# Nanobody recognition of a DUF3143 domain-containing protein

The target is a DUF3143 domain-containing protein from Synechococcales.

Target sequence: MTFSGSLEELSALVQQLGLPCHWEHKGAFELCVFDDGVSNLKLNWWPETGALRLVGDPEQRVDVERRLAELLAG

Starting nanobody, numbered sequentially along its chain: EVKLVESGGGLVQPGGSLRLSCAASGSISGFILVGWYRQTPGKQRDLVADIYGDSDTFYGDSVKGRFTISRDNTKNTVYLQMNSLKPEDTAVYYCYGLSDGAGEYWGQGTQVTVSS

Modelled complex:
């Protein structure tokens, strides 16, 4: 996945997933930690290239990736 | 390009222990995530354990308290200590790495079989 835009725009899209999360700056990339109490999902975004990588439990990750890809397309 | 190679798999009795190693052909100090997944035939890969950064560890519910993940950046190796093994732990175990810059790396897998 990729996203070209601002952190504010990405954060607004991620909020539409309806999952609690918080953002941390990690130098070359931004990190969204999902605070859902069940999974270890983390979304990593490299602003320079637009690269997006969601990591964590595959069961929860597959559904979240699908929904996020739909939001990014729309 | 970094290559990941797993070792330490094999056949073990229930209640036994194994230690898996994942040797990298290059530096893993720049990896933002290292981890272990496992897969049984016909199922998707399940997260067993990972380390985000240097010390942020996570364990799947089915292995919590029995398995320990560690990384040794000086040896470019990731370990999985597996104790109190159960038949349900039978799977192919894969090493995984995510580099800073979004590169994803998988090993070829090592078979773990827990059977009496």
């Amino acid at each position: 996945m990729t996203f070209s835009g601002s952190l504010e725009e990405l954060s607004a899209l991620v909020q539409q997933l309806g999952l609690p999360c918080h953002w941390e700056h990690k130098g070359a990339f931004e990190l969204c930690v999902f605070d859902d109490g069940v999974s270890n999902l983390k979304l990593n975004w490299w602003p320079e290239t637009g690269a997006l990588r969601l990591v964590g439990d595959p069961e929860q990750r597959v559904d979240v990736e699908r929904r996020l890809a739909e939001l990014l397309a729309g | 390009e970094v290559k990941l190679v797993e070792s330490g798999g094999g056949l073990v009795q229930p209640g036994g222990s194994l230690r898996l190693s994942c040797a990298a052909s290059g530096s893993i100090s720049g990896f933002i995530l290292v981890g272990w997944y496992r897969q049984t035939p016909g199922k998707q890969r399940d997260l067993v354990a990972d380390i985000y950064g240097d010390s942020d560890t996570f364990y799947g519910d089915s292995v919590k308290g029995r398995f320990t993940i560690s990384r040794d950046n000086t040896k470019n190796t990731v370990y999985l200590q597996m104790n109190s093994l159960k038949p349900e732990d039978t799977a192919v175990y894969y090493c995984y790495g995510l580099s800073d810059g979004a590169g994803e790396y998988w090993g070829q897998g090592t078979q773990v079989t827990v059977s009496s």

All structures here are computed, and the effects on binding are predictions from scoring those modelled interfaces, not measurements.

## Design 1

With G30→N in CDR1 and T57→A in CDR2, predicted binding is stronger than at the start. Neither position holds a steady target contact, before or after. Elsewhere, binder Y96 and L98 gain packing on target V55 and W46 respectively, while binder D56 loses its salt bridge to target K42. Any benefit appears indirect. This design becomes the running best.

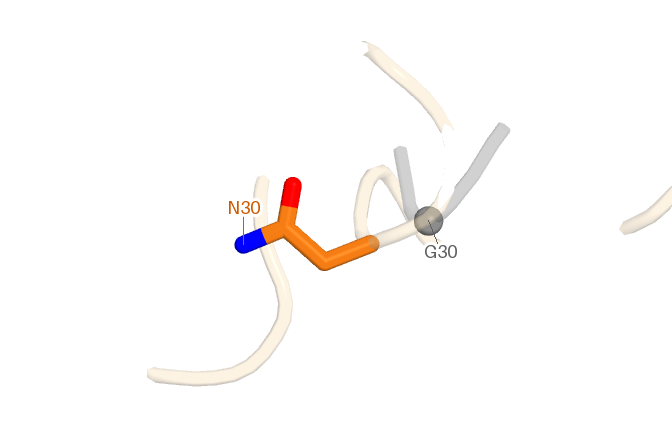
G30→N, with no target residue near enough to draw; close-ups show old side chains in gray, new ones in orange and target residues in blue. Here and below, any dashes link polar atoms that lie close in one sampled model; a bond that most other predictions lack is treated as absent in the text.

## Design 2

Combining D50→L and D56→E in CDR2 with D100→R in CDR3 gives a design predicted to bind better. Position 50 trades a salt bridge with target K42 for hydrophobic packing on target V55. E56, like the aspartate before it, pairs with target K26 while lying near the like-charged E24. R100 hydrogen-bonds to target W46, now through backbone. The credit cannot be divided, and all three replacements enter the running best.

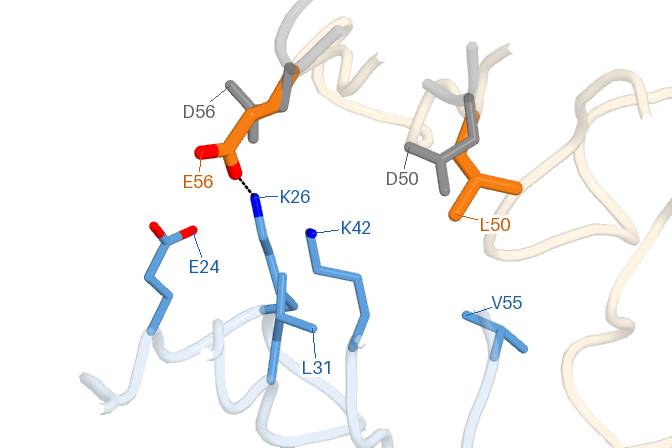
D56→E and D50→L with target E24, K26, L31, K42 and V55.

## Design 3

The pair S55→D in CDR2 and Y96→M in CDR3 is superior by the score. Binder position 55 has no steady target contact in either form. Methionine packs on target V55 as tyrosine did, and its flexible chain may fit the small hydrophobic valine more easily than a rigid ring. Both replacements join the running best.

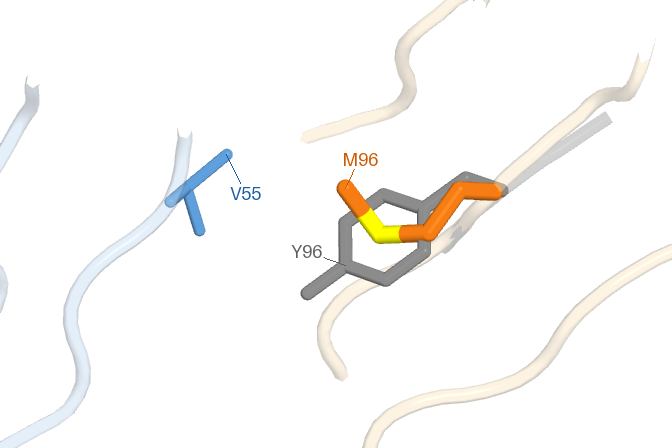
Y96→M beside target V55.

## Design 4

E56→D, M96→Y and A102→P together make predicted binding much weaker. The first two keep their target partners. In CDR3, A102 packs on target W46 and R53 and forms a backbone hydrogen bond to R53, whereas proline keeps only the R53 packing. Binder L98 also leaves target N44 and W46, suggesting a disturbed loop. The running best is unchanged.

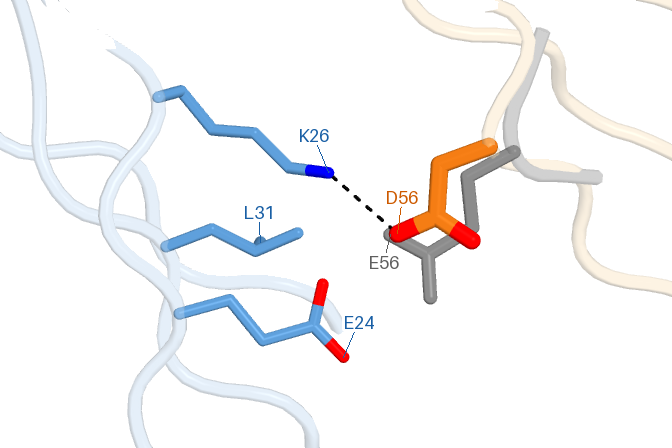
E56→D with target E24, K26 and L31.

## Design 5

When L50→D accompanies E56→D, the nanobody is predicted to bind far worse. In the running best, L50 only grazes target K42 and V55, and E56 pairs with target K26. The variant has no reliably modelled placement, so the fate of those contacts is unknown. It is set aside.

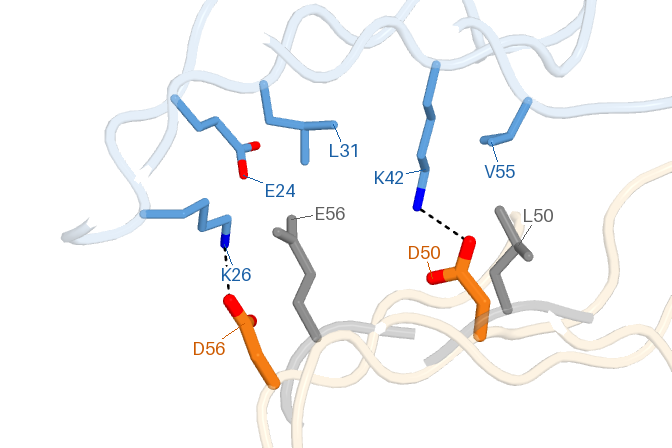
E56→D and L50→D with target E24, K26, L31, K42 and V55.

## Design 6

A design carrying E56→D, R100→D and A102→P is markedly inferior by the score. P102 scarcely reaches target R53, and backbone bonds to that arginine come from binder D100 and G101 instead. Binder M96 loses target V55, and L98 loses target N44 and W46. The new bonds apparently fail to compensate, and the running best stands.

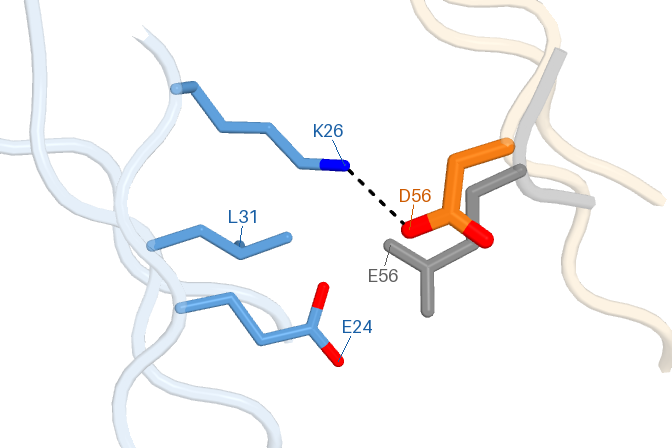
E56→D near target E24, K26 and L31.

## Design 7

E56→D and R100→D, this time with A102 intact, leave predicted binding far weaker. D56 still pairs with target K26, while position 100 exchanges its backbone bond to target W46 for packing. Binder M96 and L98 lose the same contacts as in design 6, so that loss does not require proline. Neither replacement is kept.

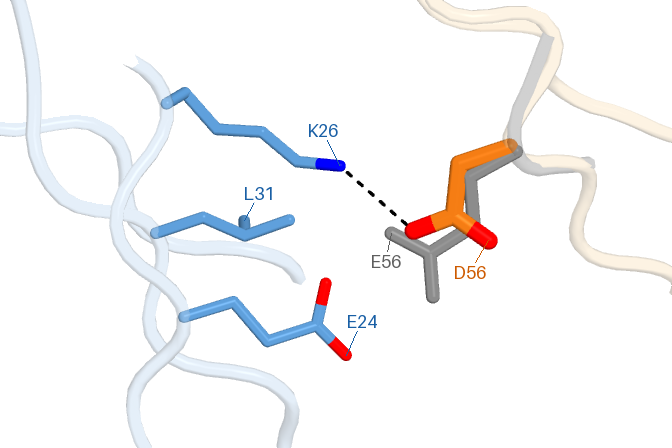
E56→D alongside target E24, K26 and L31.

## Design 8

With L33→W in CDR1 and E104→D in CDR3, the design is predicted to bind much worse. In the running best, L33 rests on target V55 and E104 forms a salt bridge with target R61. An indole might crowd the first site, and aspartate might fall short at the second, but the modelled complex is too uncertain to tell. Both are dropped.

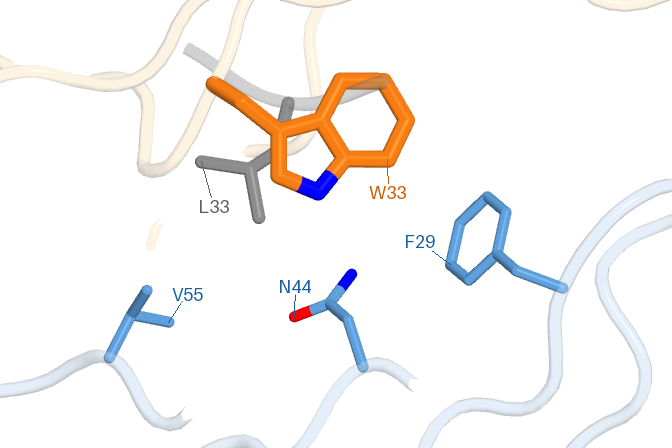
L33→W with target F29, N44 and V55.

## Design 9

Restoring three starting residues through L50→D, M96→Y and R100→D yields weaker predicted binding. D50 recovers its salt bridge with target K42, Y96 packs on target V55, and D100 hydrogen-bonds to target W46. Binder A102 loses its packing on target R53, although other contacts form. Plausible pairings thus need not add up to a better interface, and the running best remains.

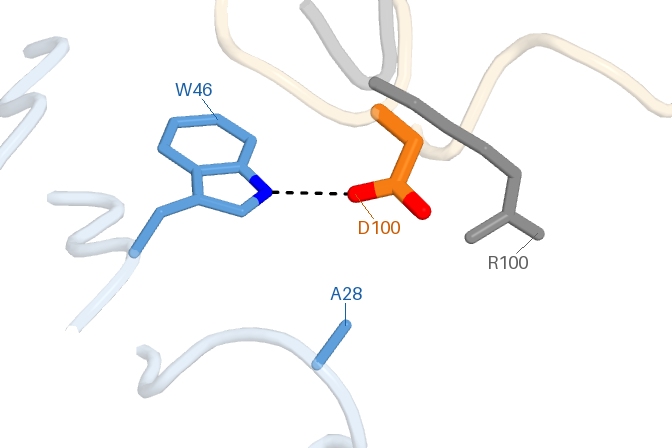
R100→D with target A28 and W46.

## Design 10

D55→G with A102→P is inferior by the score. Binder position 55 still makes no steady contact. Proline gives up target W46 and the backbone bond to target R53, which binder G101 now supplies, and both M96 and L98 lose packing. Proline lacks an amide hydrogen and restricts the backbone, which may explain the rearrangement. The pair is discarded.

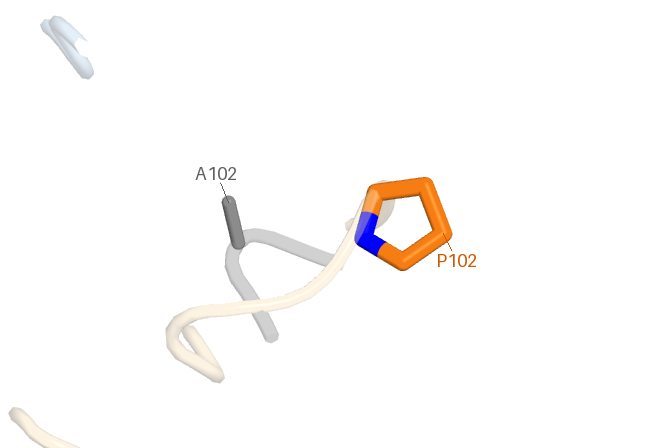
A102→P, with the old binder laid onto the new pose and no target residue near enough to draw.

## Design 11

Predicted binding is much weaker after E56→D, G101→S and A102→P. Serine, like the glycine it replaces in CDR3, finds no steady partner, and D56 retains target K26. P102 packs only on target R53, while binder M96 again loses target V55 and L98 loses target N44 and W46. Nothing is carried forward.

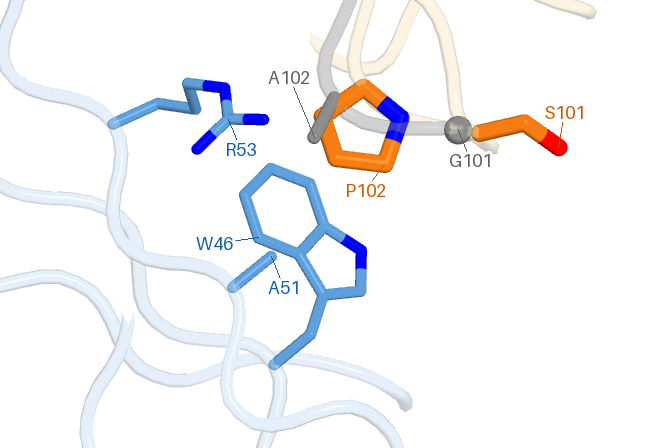
A102→P and G101→S with target W46, A51 and R53.

## Design 12

Pairing V34→M in CDR1 with A102→P gives a design predicted to bind worse. Neither residue at position 34 contacts the target steadily. P102 just brushes target R53, which instead forms backbone bonds with binder S99 and G101. Binder L98 moves from target N44 and W46 to V55, which binder M96 vacates. The running best is retained.

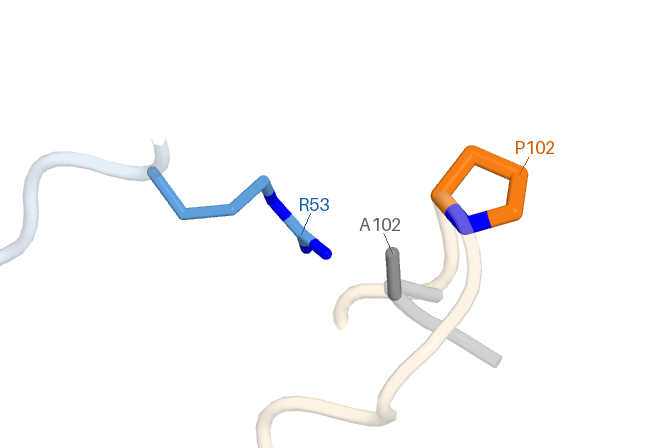
A102→P beside target R53, with the old binder laid onto the new pose.

## Design 13

The combination of E56→D and A102→P is far inferior by the score and is not kept. Proline again largely loses target W46 and R53, and binder framework residue Y37 loses a hydrogen bond to the backbone of target G56. The decline exceeds those of designs 10 and 12, which have the proline but keep E56. This suggests a cost for the shorter acid, though its unchanged contacts with target K26 and E24 do not reveal why.

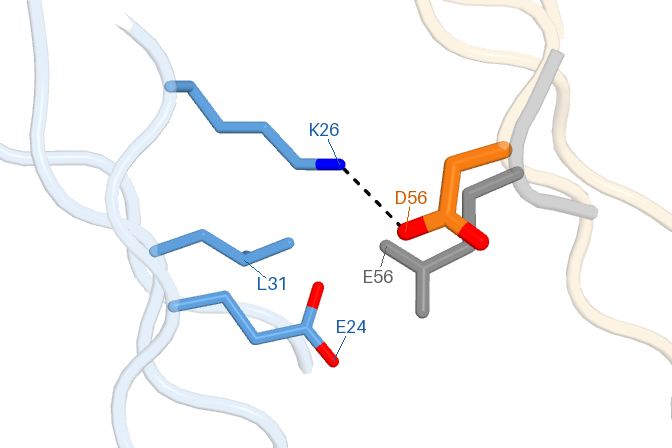
E56→D with neighbouring target residues E24, K26 and L31.

## Design 14

I32→D in CDR1, together with L50→F and F58→L in CDR2, makes predicted binding far weaker. In the running best, I32 lies against target F29, N44 and W46, and F58 covers target L31, V33 and K42. A charge among aromatic rings, more bulk at 50 or a smaller side chain at 58 could each be costly. No dependable pose emerges to distinguish them, and the design is dropped.

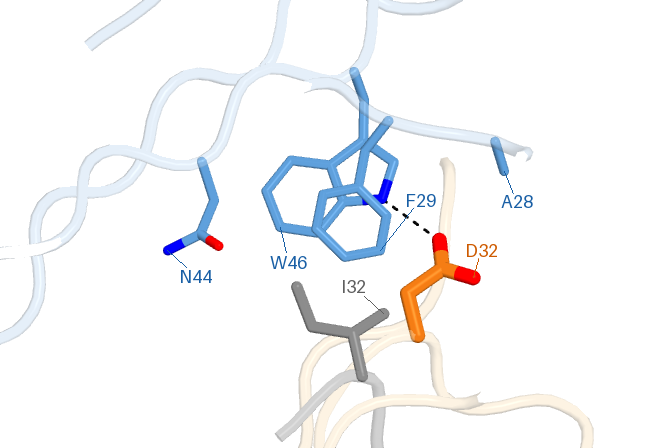
I32→D with target A28, F29, N44 and W46.

## Design 15

With L33→P, E56→R and R100→E, the nanobody is predicted to bind worse. R56 pairs with target E24 but sits near target K26, merely swapping which neighbour attracts and which repels. P33 makes only glancing contact with target N44 and V55. E100 gains a hydrogen bond to target T49, yet binder I32 and A102 both lose target W46, which may matter more. The running best holds.

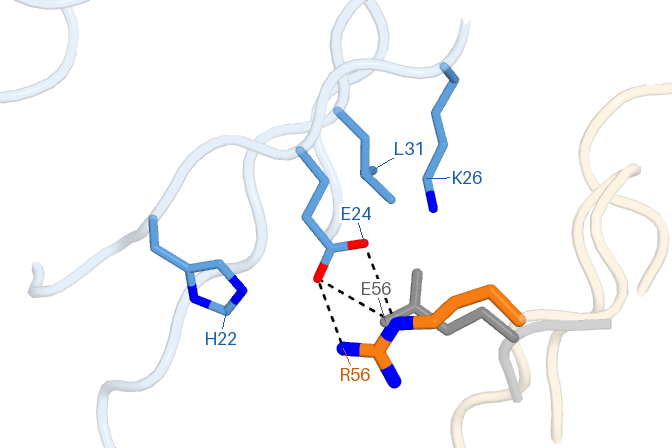
E56→R with target H22, E24, K26 and L31.

## Design 16

The replacements I32→Y, L98→M and R100→I produce weaker predicted binding. Y32 keeps the isoleucine's partners and adds target R53, while I100 packs on target W46. However, M98 leaves target N44, W46 and R53 for V55, and binder A102 loses W46 and its backbone bond to R53. The altered seating of CDR3 may outweigh the gains, and none of the three is adopted.

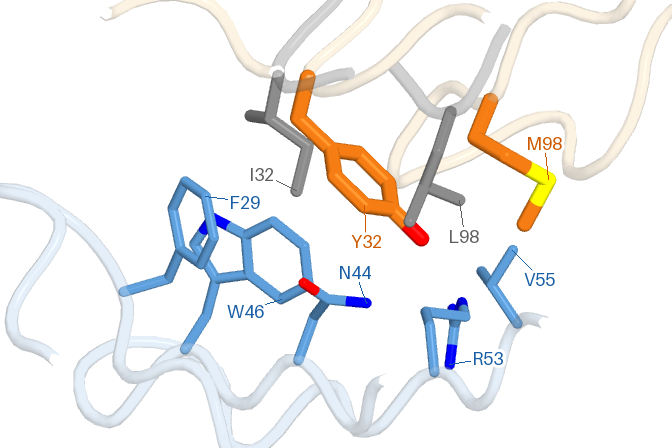
I32→Y and L98→M with target F29, N44, W46, R53 and V55.

## Design 17

L50→D plus M96→Y is greatly inferior by the score. D50 forms its salt bridge with target K42, but Y96 has no steady contact and binder I32 loses target N44. Design 9, which differs only by also having R100→D, declines less and keeps Y96 on target V55, so the effect of position 100 seems to depend on context. The running best stays.

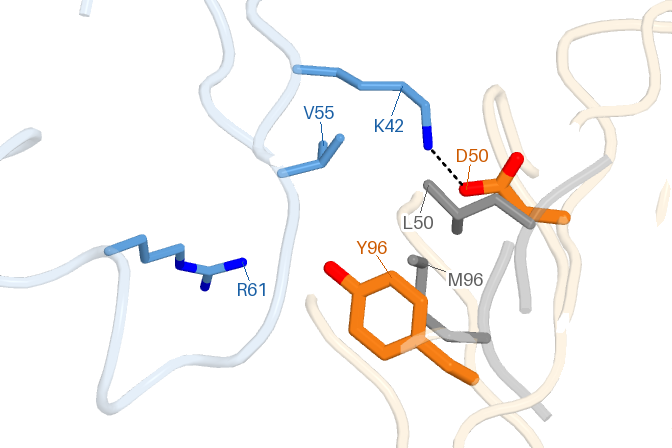
L50→D and M96→Y with target K42, V55 and R61.

## Design 18

A nanobody bearing E56→D, M96→Y and R100→D is predicted to bind much worse. D56 keeps target K26, Y96 keeps target V55, and D100 adds hydrogen bonding to target W46. Binder L33 loses V55, but the contacts hardly explain so large a decline, which has accompanied E56→D every time. The design is set aside.

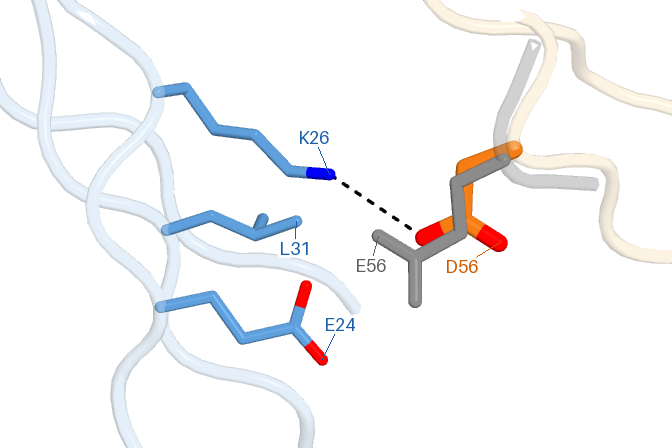
E56→D shown against target E24, K26 and L31.

## Design 19

After L33→K, S99→L and A102→L, predicted binding is far weaker. Lysine puts a charge where leucine packs on target V55. The two CDR3 leucines add bulk where S99 skims target W46 and A102 fits against W46 and R53. These are only possible causes, since the variant cannot be placed with confidence. The running best is unchanged.

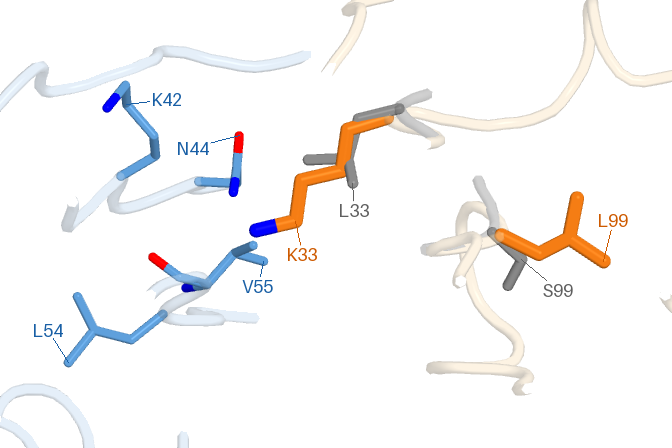
L33→K and S99→L with target K42, N44, L54 and V55, the variant laid onto the earlier design's pose.

## What the target asks of a binder

Design 3 is the best overall and is predicted to bind far better than the starting nanobody. It carries G30→N, D50→L, S55→D, D56→E, T57→A, Y96→M and D100→R.

Its sequence: EVKLVESGGGLVQPGGSLRLSCAASGSISNFILVGWYRQTPGKQRDLVALIYGDDEAFYGDSVKGRFTISRDNTKNTVYLQMNSLKPEDTAVYYCMGLSRGAGEYWGQGTQVTVSS

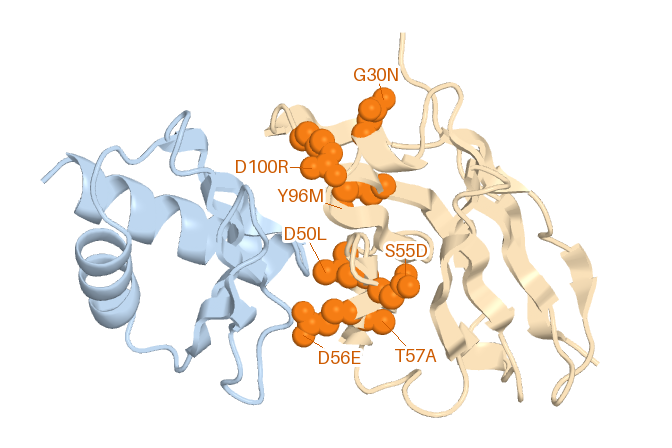
The whole final complex, with the target in pale blue, the binder in pale orange and side chains that differ from the start as orange spheres.

The predictions favor hydrophobic coverage of the target's strands and the adjoining F29. Binder I32 covers target F29, N44 and W46, while L33 and M96 meet target V55, with L50 close by. The aromatic binder residues Y52 and F58 share target L31, and Y52 also hydrogen-bonds to target N44. In CDR3, the favored arrangement has L98 on target N44, W46 and R53, a small alanine at 102 bonded through backbone to R53, and R100 bonded through backbone to W46.

Around this core, the favored design places acids opposite basic residues: binder D54 and E56 at target K26, and binder E104 at target R61. Framework residues Y37, Q44 and L47 hold the target stretch from G56 to E59.

The predictions most consistently disfavor aspartate at binder position 56 and proline at 102. Designs that restore D50 or Y96, replace L33 or put a charge at 32 also fare worse. Because every replacement comes with others, these preferences are inferred from combinations. Across them, an added salt bridge or hydrogen bond appears less valuable than keeping the packing on target N44, W46 and V55.